# Varying a helical minibinder against YjhB

The target is YjhB, an ADP-ribose pyrophosphatase of the NUDIX family from Bacillota. The site spans loops, strands and parts of helices, and mixes hydrophobic side chains with charged ones. The binder is a 66-residue miniprotein with three helices.

Target sequence: MDYIKVMRELIGDRPLLLVGTIVIAFKDDMILLQKRADIGVWGYPGGYMEIGETTEESAKREFKEETGLIANDIKLYGAFAGENRHYTYPNGHEVYCTDIVYTCFDFSQSDNAHDDEVTEVKWFPLNNLPKNIASSQKDIIEKFILEYRK

Starting binder sequence: ESAAELLRRYREFFYNFLGPEEGERQFQRWARRLLGPVAALGLSPEERRRELRERMERIIDRLERR

Computed backbone of the complex, before any changes:
């Protein structure tokens, strides 16, 4: 069942509160980003939590689906919500997303590393991040980088 | 909704998502990638507008789901 589709049928254009789960994958002064095929914008691996999942299960599932990597040990970094995670899509639908963000420094390869929704995944050096990152994600990434470099 | 109106709403989405400067740059790049393939189909003006609207609506469905 497509949870968002069902909820839109029930609540119309009213704002929908969703939970996103994210992994900031880091190694050798690089972070792993994915490029959304639909709009061509970079972001950290993540997606919406599904009914019945824990936040850890959701984060690991989305990370594997999008990157083909298994996050072996994830650590809760923070929970982020509010007006800067408020999106109005072109059809007028509104979402407020609460982002549960994990960090991960240890990964394994999956031989089935493919996600039909993701066209490109790339490691970026911290000093050469792409400029086309969603503002709400960029703030979290920059916060992580500042804390890491300390 | 007309194709033109929907494009305007996409531009607003890019601005909110990336900020004004990067939003405009990425909207223009995205719009060229949308418009180019449709222009190559050799459609009448009315058919072209319908095709653009349908493609944009399909993209909205993906955007909202992820």
């Amino acid at each position: 069942m497509d949870y968002i589709k069902v909820m839109r049928e029930l609540i119309g254009d009213r704002p929908l509160l969703l939970v996103g789960t994210i992994v900031i994958a880091f190694k050798d002064d690089m972070i792993l980003l994915q490029k959304r095929a639909d709009i061509g914008v970079w972001g950290y691996p993540g997606g919406y939590m599904e009914i019945g999942e824990t936040t850890e299960e959701s984060a690991k599932r989305e990370f594997k689906e999008e990157t083909g990597l298994i996050a072996n040990d994830i650590k809760l970094y923070g929970a982020f919500a509010g007006e800067n995670r408020h999106y109005t899509y072109p059809n007028g639908h509104e979402v407020y997303c609460t982002d549960i963000v994990y960090t991960c420094f240890d990964f394994s390869q999956s031989d089935n590393a493919h996600d039909d929704e993701v066209t490109e995944v790339k490691w970026f050096p911290l000093n050469n991040l792409p400029k086309n990152i969603a503002s709400s994600q960029k703030d979290i990434i920059e916060k992580f980088i500042l804390e890491y470099r300390k | 909704e007309s194709a033109a109106e929907l494009l305007r709403r996409y531009r607003e989405f890019f601005y909110n998502f990336l900020g004004p400067e990067e939003g405009e740059r990425q909207f223009q790049r995205w719009a060229r990638r949308l418009l180019g393939p449709v222009a190559a189909l050799g459609l009448s003006p009315e058919e072209r507008r319908r095709e653009l609207r349908e493609r944009m609506e399909r993209i909205i469905d993906r955007l909202e789901r992820r």

All structures and binding outcomes here are predicted by a model, not measured in an experiment. Each trial is compared with the running best, which is initially the starting design.

## Trial 1: Glu64 to Phe

Changing binder Glu64 to Phe weakens predicted binding. From helix 3, glutamate forms a salt bridge with target Arg8 and a hydrogen bond with target His93. Phenylalanine still lies against target Tyr89 and His93 but makes neither polar interaction, which probably explains the decline.

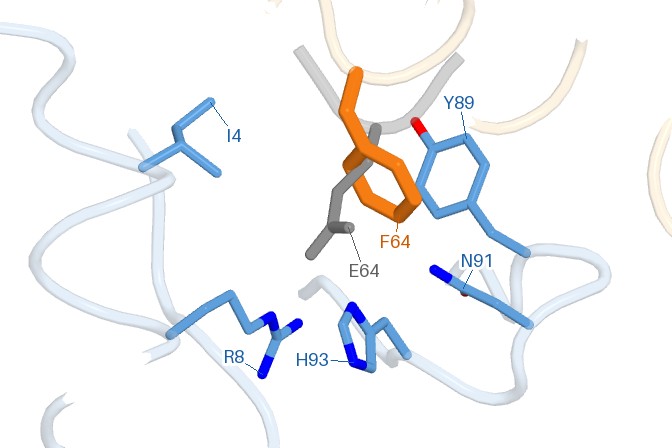
Glu64 to Phe, with the old side chain gray, the new one orange and target residues, including Arg8, Tyr89 and His93, blue. The close-ups each come from a single predicted structure, whose polar contacts are dashed; the discussion ignores those that don't recur across predictions.

## Trial 2: Leu18 to Asn

With Leu18 to Asn, the design ranks far lower. This helix 1 leucine nestles against target Val41, Asn132 and Ile133. The variant cannot be placed reliably on the target, perhaps because a polar amide suits this partly hydrophobic patch poorly.

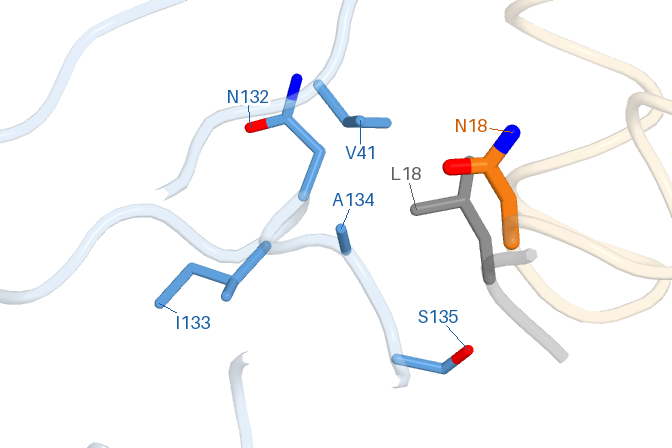
Leu18 to Asn, with target Val41, Asn132 and Ile133.

## Trial 3: Leu18 to Ala

Leu18 to Ala is predicted to be severely damaging. Again, no dependable binding arrangement emerges. Alanine is nonpolar and favors helices, so the two trials together suggest that the patch around target Val41 needs leucine's hydrophobic bulk.

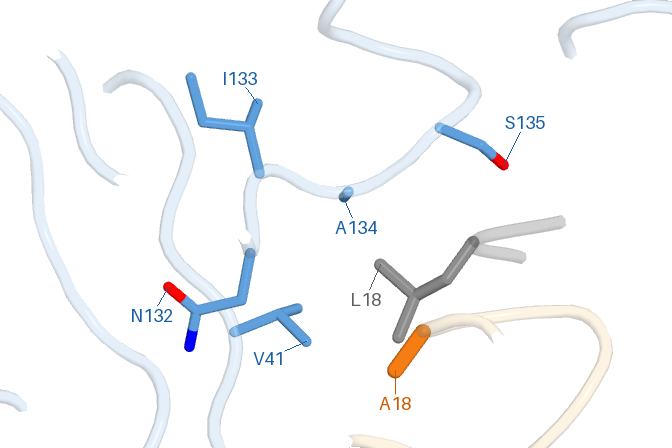
Leu18 to Ala, with target Val41, Asn132 and Ile133.

## Trial 4: Leu63 to Trp

The substitution Leu63 to Trp ranks lower. In helix 3, leucine rests against target Ile39 and Tyr89. Tryptophan keeps both partners and reaches target Asp38, but binder Trp30 loses its packing against Ile39. The larger ring may crowd its neighbors, so an added contact need not be a gain.

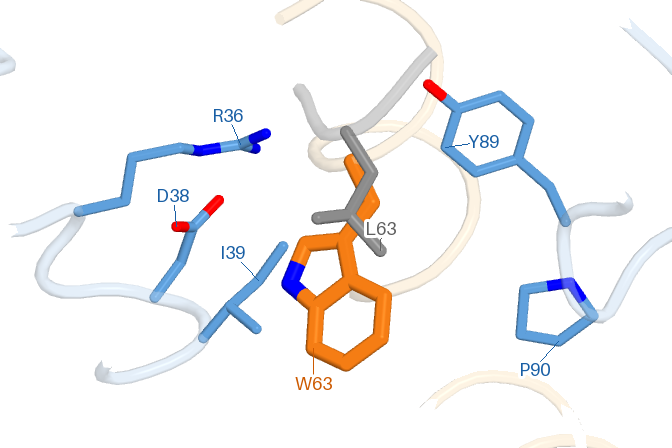
Leu63 to Trp, with target Asp38, Ile39 and Tyr89.

## Trial 5: Leu63 to Tyr and Arg66 to Asn

Predicted binding is much weaker with Leu63 to Tyr and Arg66 to Asn together. The binder's terminal arginine makes a salt bridge with target Glu66 and a hydrogen bond to the backbone of target Gly46. The shorter, neutral asparagine loses both. Each new side chain touches target Arg36, while binder Phe17 loses contact with target Ile39. Either substitution could contribute to the drop.

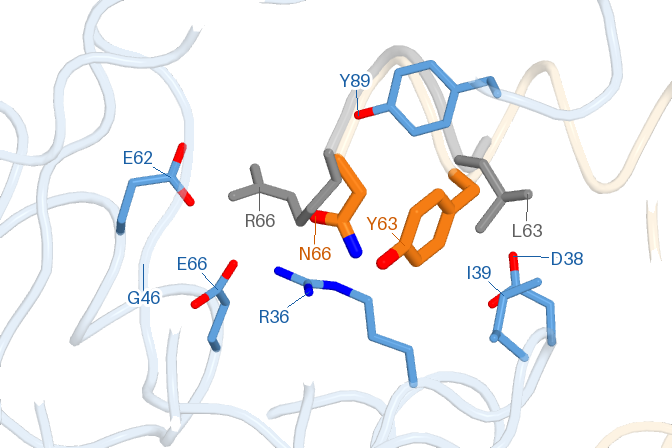
Leu63 to Tyr and Arg66 to Asn, with target Arg36, Ile39, Gly46, Glu66 and Tyr89.

## Trial 6: Glu12 to Gln and Phe13 to Tyr

Together, Glu12 to Gln and Phe13 to Tyr are predicted to be harmless, ranking about level with the running best. In helix 1, neither residue at position 12 holds a lasting target contact. The ring at position 13 stays against target Tyr89 and Pro90 while trading Ile39 for Thr88, apparently preserving enough packing. The pair is not carried forward.

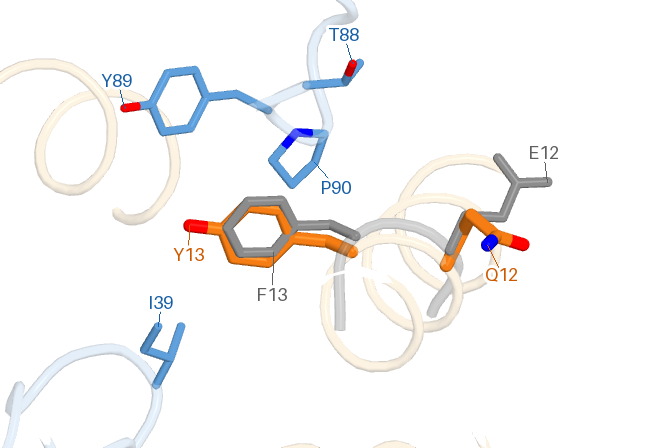
Glu12 to Gln and Phe13 to Tyr, with target Ile39, Thr88, Tyr89 and Pro90.

## Trial 7: Tyr10 to Ile

Tyr10 to Ile is predicted to be harmful. Both side chains touch target Pro90. Binder Leu6, however, loses its contact with that proline, while binder Arg9 gains a hydrogen bond to its backbone. A flat ring may seat helix 1 against the proline better than branched isoleucine does.

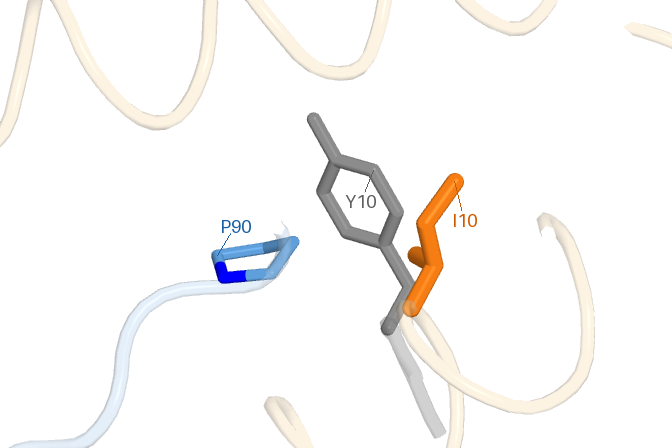
Tyr10 to Ile, with target Pro90.

## Trial 8: Phe17 to Pro and Arg62 to Glu

Combining Phe17 to Pro with Arg62 to Glu ranks far lower. Binder Phe17 contacts target Ile39, Val41, Tyr87 and Ala134, and its backbone hydrogen-bonds to target Ser135. Binder Arg62 only grazes the target. The variant has no reliable placement. Proline could remove packing and distort helix 1, but its effect is not isolated here.

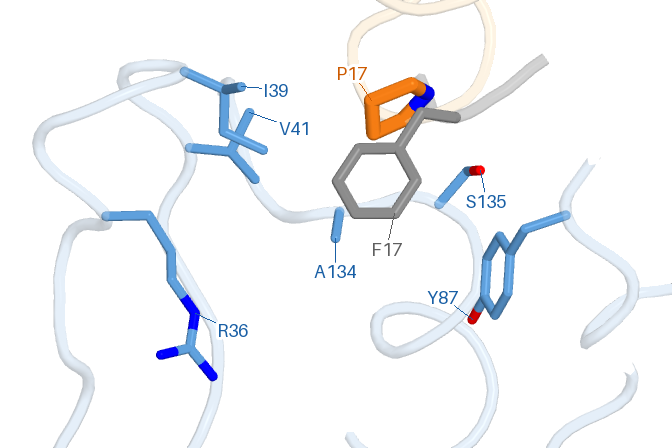
Phe17 to Pro, with target Ile39, Val41, Tyr87, Ala134 and Ser135.

## Trial 9: Phe14 to Thr

Changing Phe14 to Thr makes predicted binding far weaker. This helix 1 phenylalanine leans on target Ile39, and without it the binder's position becomes uncertain. Threonine is smaller, more polar and less suited to a helix, and any of these could matter.

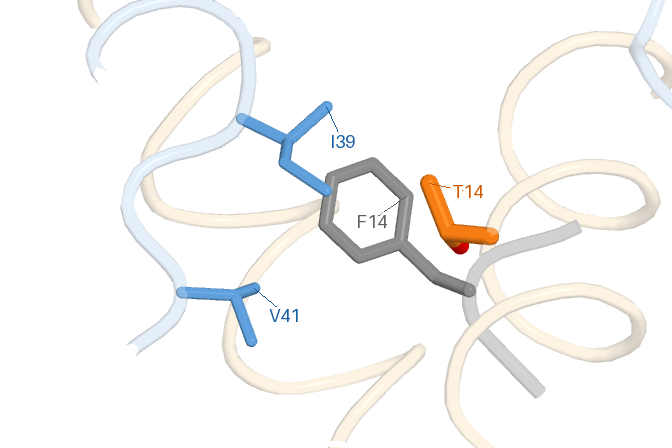
Phe14 to Thr, laid onto the earlier design's pose, with target Ile39 and Val41.

## Trial 10: Gln26 to Tyr and Arg66 to Glu

The pairing of Gln26 to Tyr and Arg66 to Glu is predicted to be highly damaging. Beforehand, Gln26 in helix 2 touches target Asn132, and binder Arg66 pairs with target Glu66. Reversing the charge could turn that attraction into repulsion, but with no trustworthy model of the complex, the tyrosine's share is unknown.

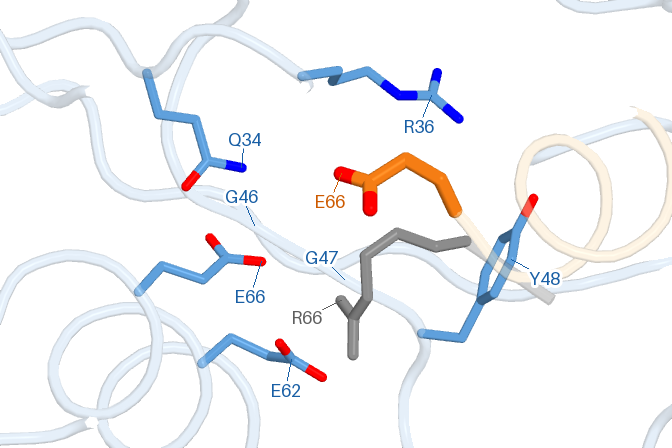
Binder Arg66 to Glu, with target Gly46, Glu62 and Glu66.

## Trial 11: Arg66 to Tyr

On its own, Arg66 to Tyr ranks lower. Tyrosine lies against target Gly46 but gives up the hydrogen bond to its backbone and the salt bridge with target Glu66. New packing elsewhere in helix 3 does not appear to compensate. The starting design remains the running best.

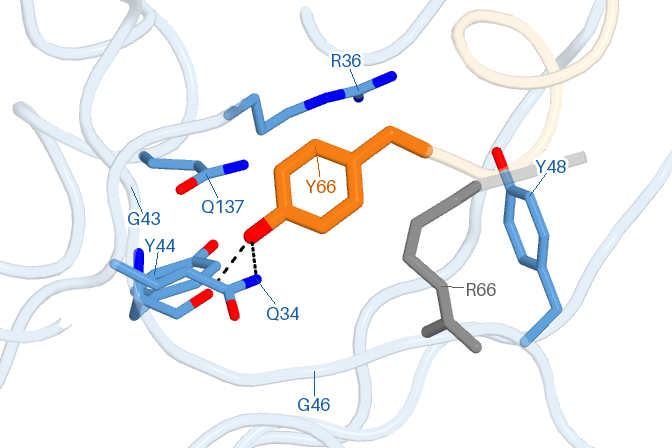
Arg66 to Tyr, with target Arg36, Gly46 and Tyr48.

## Trial 12: Phe17 to Leu

Phe17 to Leu strengthens predicted binding and gives a new running best. Leucine lets go of target Ile39 but retains Val41, Tyr87 and Ala134, along with the backbone hydrogen bonds to Ser135. Binder Phe14 now reaches target Val41, and binder Ile59 meets target Asp38. A smaller hydrophobic side chain may let these residues settle closer, although binder Arg29 also approaches the like-charged target Lys35.

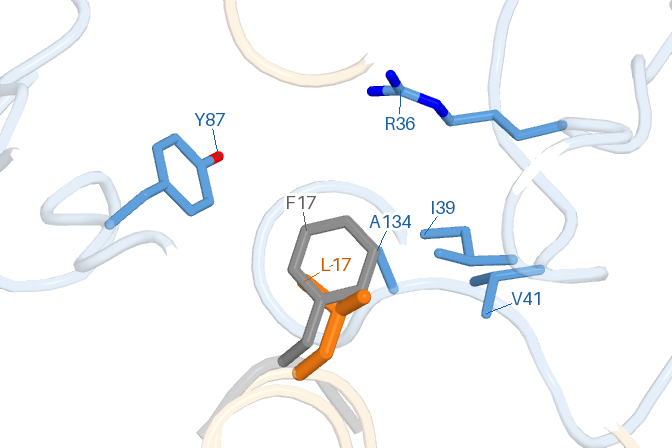
Phe17 to Leu, with target Ile39, Val41, Tyr87 and Ala134.

## Trial 13: Arg62 to Glu

Tried alone, Arg62 to Glu is predicted to be harmful. Either residue at this helix 3 position merely brushes target Arg36 and Asp38, so direct contacts explain little. A negative charge near Asp38 may be unfavorable, and the recently gained contacts of binder Phe14 and Ile59 disappear.

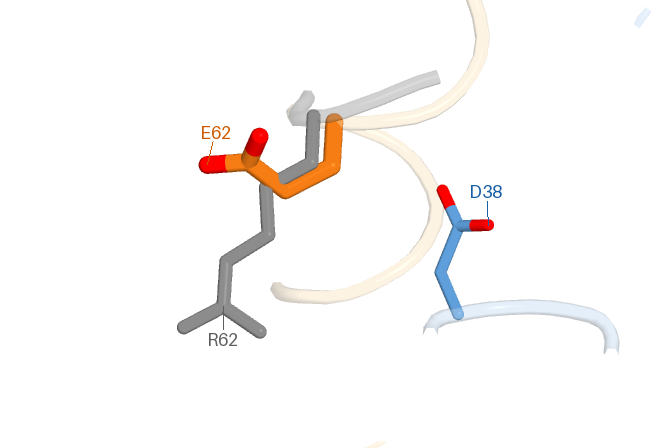
Arg62 to Glu, with target Asp38.

## Trial 14: Asn16 to Gln

Asn16 to Gln ranks higher and joins Leu17 in the running best. The asparagine in helix 1 hardly reaches target Ser135. Glutamine lies against target Tyr87 and hydrogen-bonds to the backbone of target Thr88. Its extra methylene probably brings the same amide chemistry within reach of a partner.

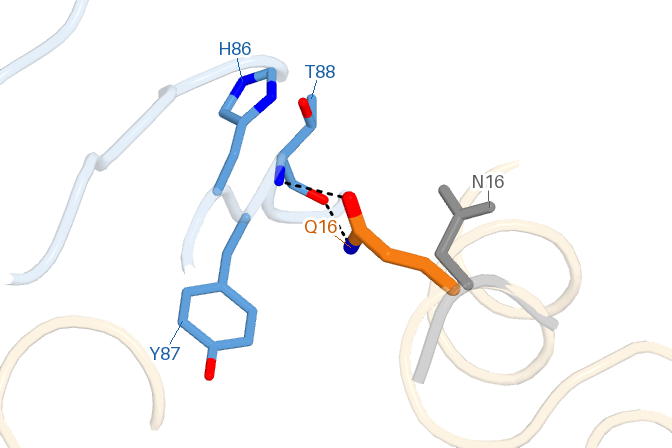
Asn16 to Gln, with target His86, Tyr87 and Thr88.

## Trial 15: Arg33 to Val

Predicted binding is weaker after Arg33 to Val. The arginine only skims target Ala37, and valine has no persistent contact. Meanwhile, binder Gln26 leaves target Asn132 and hydrogen-bonds to the backbones of target Ile39 and Gly40. Valine's low helix propensity may alter helix 2, though the contacts do not settle the cause.

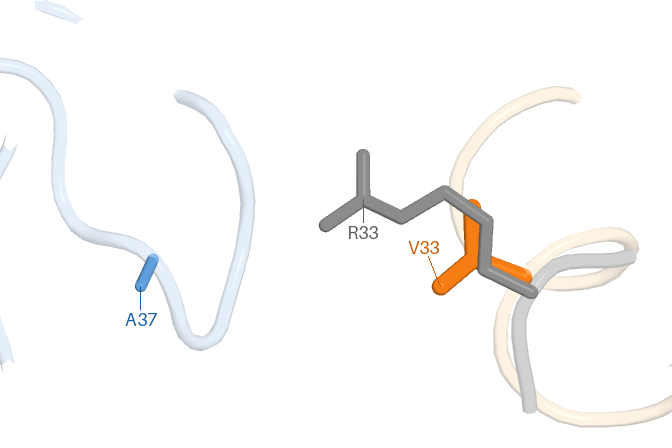
Arg33 to Val, with target Ala37.

## Trial 16: Tyr10 to Phe and Glu57 to Met

Tyr10 to Phe with Glu57 to Met is predicted to be advantageous, and both enter the running best. Phenylalanine keeps an aromatic ring against target Pro90 while shedding the hydroxyl. Position 57, in helix 3, has no stable target contact before or after. The contacts do not explain the gain, and neither substitution can be credited alone.

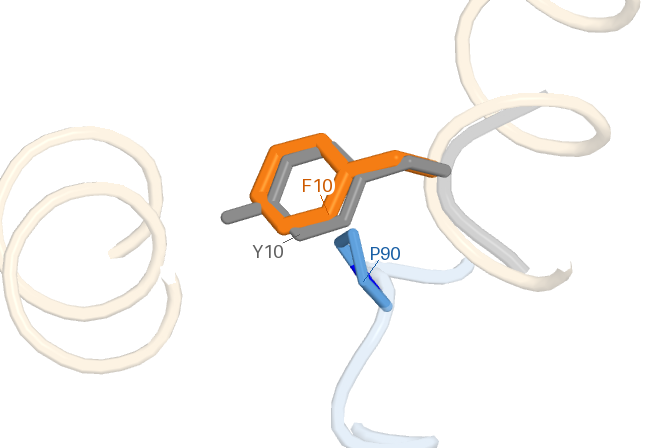
Tyr10 to Phe, with target Pro90.

## Trial 17: Leu63 to Tyr

As a single substitution, Leu63 to Tyr ranks lower and is not kept. Tyrosine preserves the contacts with target Ile39 and Tyr89 and adds Arg36. As with tryptophan, a large ring seems to fit less well than leucine. The steeper fall in trial 5 suggests that losing binder Arg66 added harm there, though the background differed.

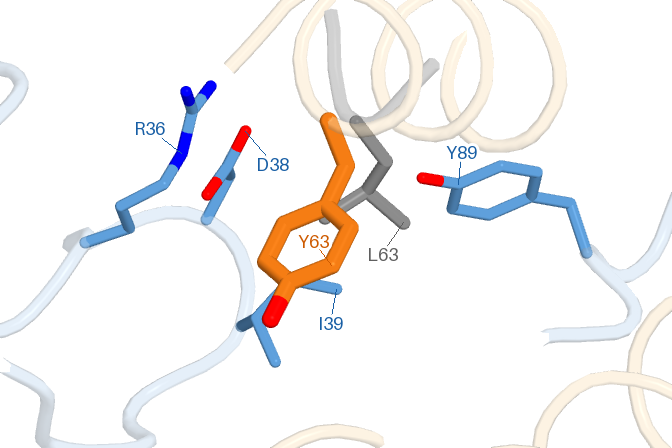
Leu63 to Tyr, with target Arg36, Asp38, Ile39 and Tyr89.

## What the predictions favor

The overall best design comes from trial 16 and carries Tyr10 to Phe, Asn16 to Gln, Phe17 to Leu and Glu57 to Met. It ranks far higher than the start, and its interface is predicted with confidence.

Final binder sequence: ESAAELLRRFREFFYQLLGPEEGERQFQRWARRLLGPVAALGLSPEERRRELRERMMRIIDRLERR

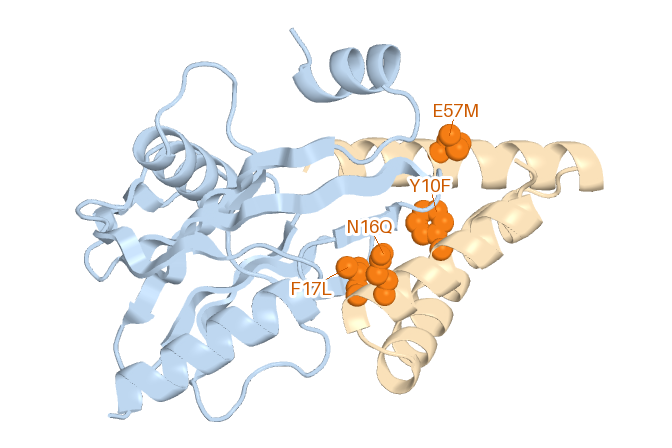
The final complex, with the target pale blue, the binder pale orange and the side chains that differ from the start as orange spheres.

The predictions favor a hydrophobic face on binder helix 1. This means aromatic rings at positions 10 and 13 against target Pro90, phenylalanine at 14 against target Ile39 and Val41, and leucines at 17 and 18 against target Tyr87 and Val41, respectively. Hydrogen bonds border this face, from binder Gln16 to the backbone of target Thr88 and from the backbone at position 17 to target Ser135.

On helix 3, they favor leucine at 63 and glutamate at 64, the latter paired with target Arg8. Arginine is preferred over the alternatives tried at binder positions 33, 62 and 66. In the final model, binder Arg62 forms a salt bridge with target Asp38, although the earlier contacts of Arg66 are no longer evident.

The changes to avoid, by these predictions, are small or polar residues at 14 and 18, isoleucine at 10, bulky rings at 63, loss of the polar contacts at 64 and, less certainly, proline at 17.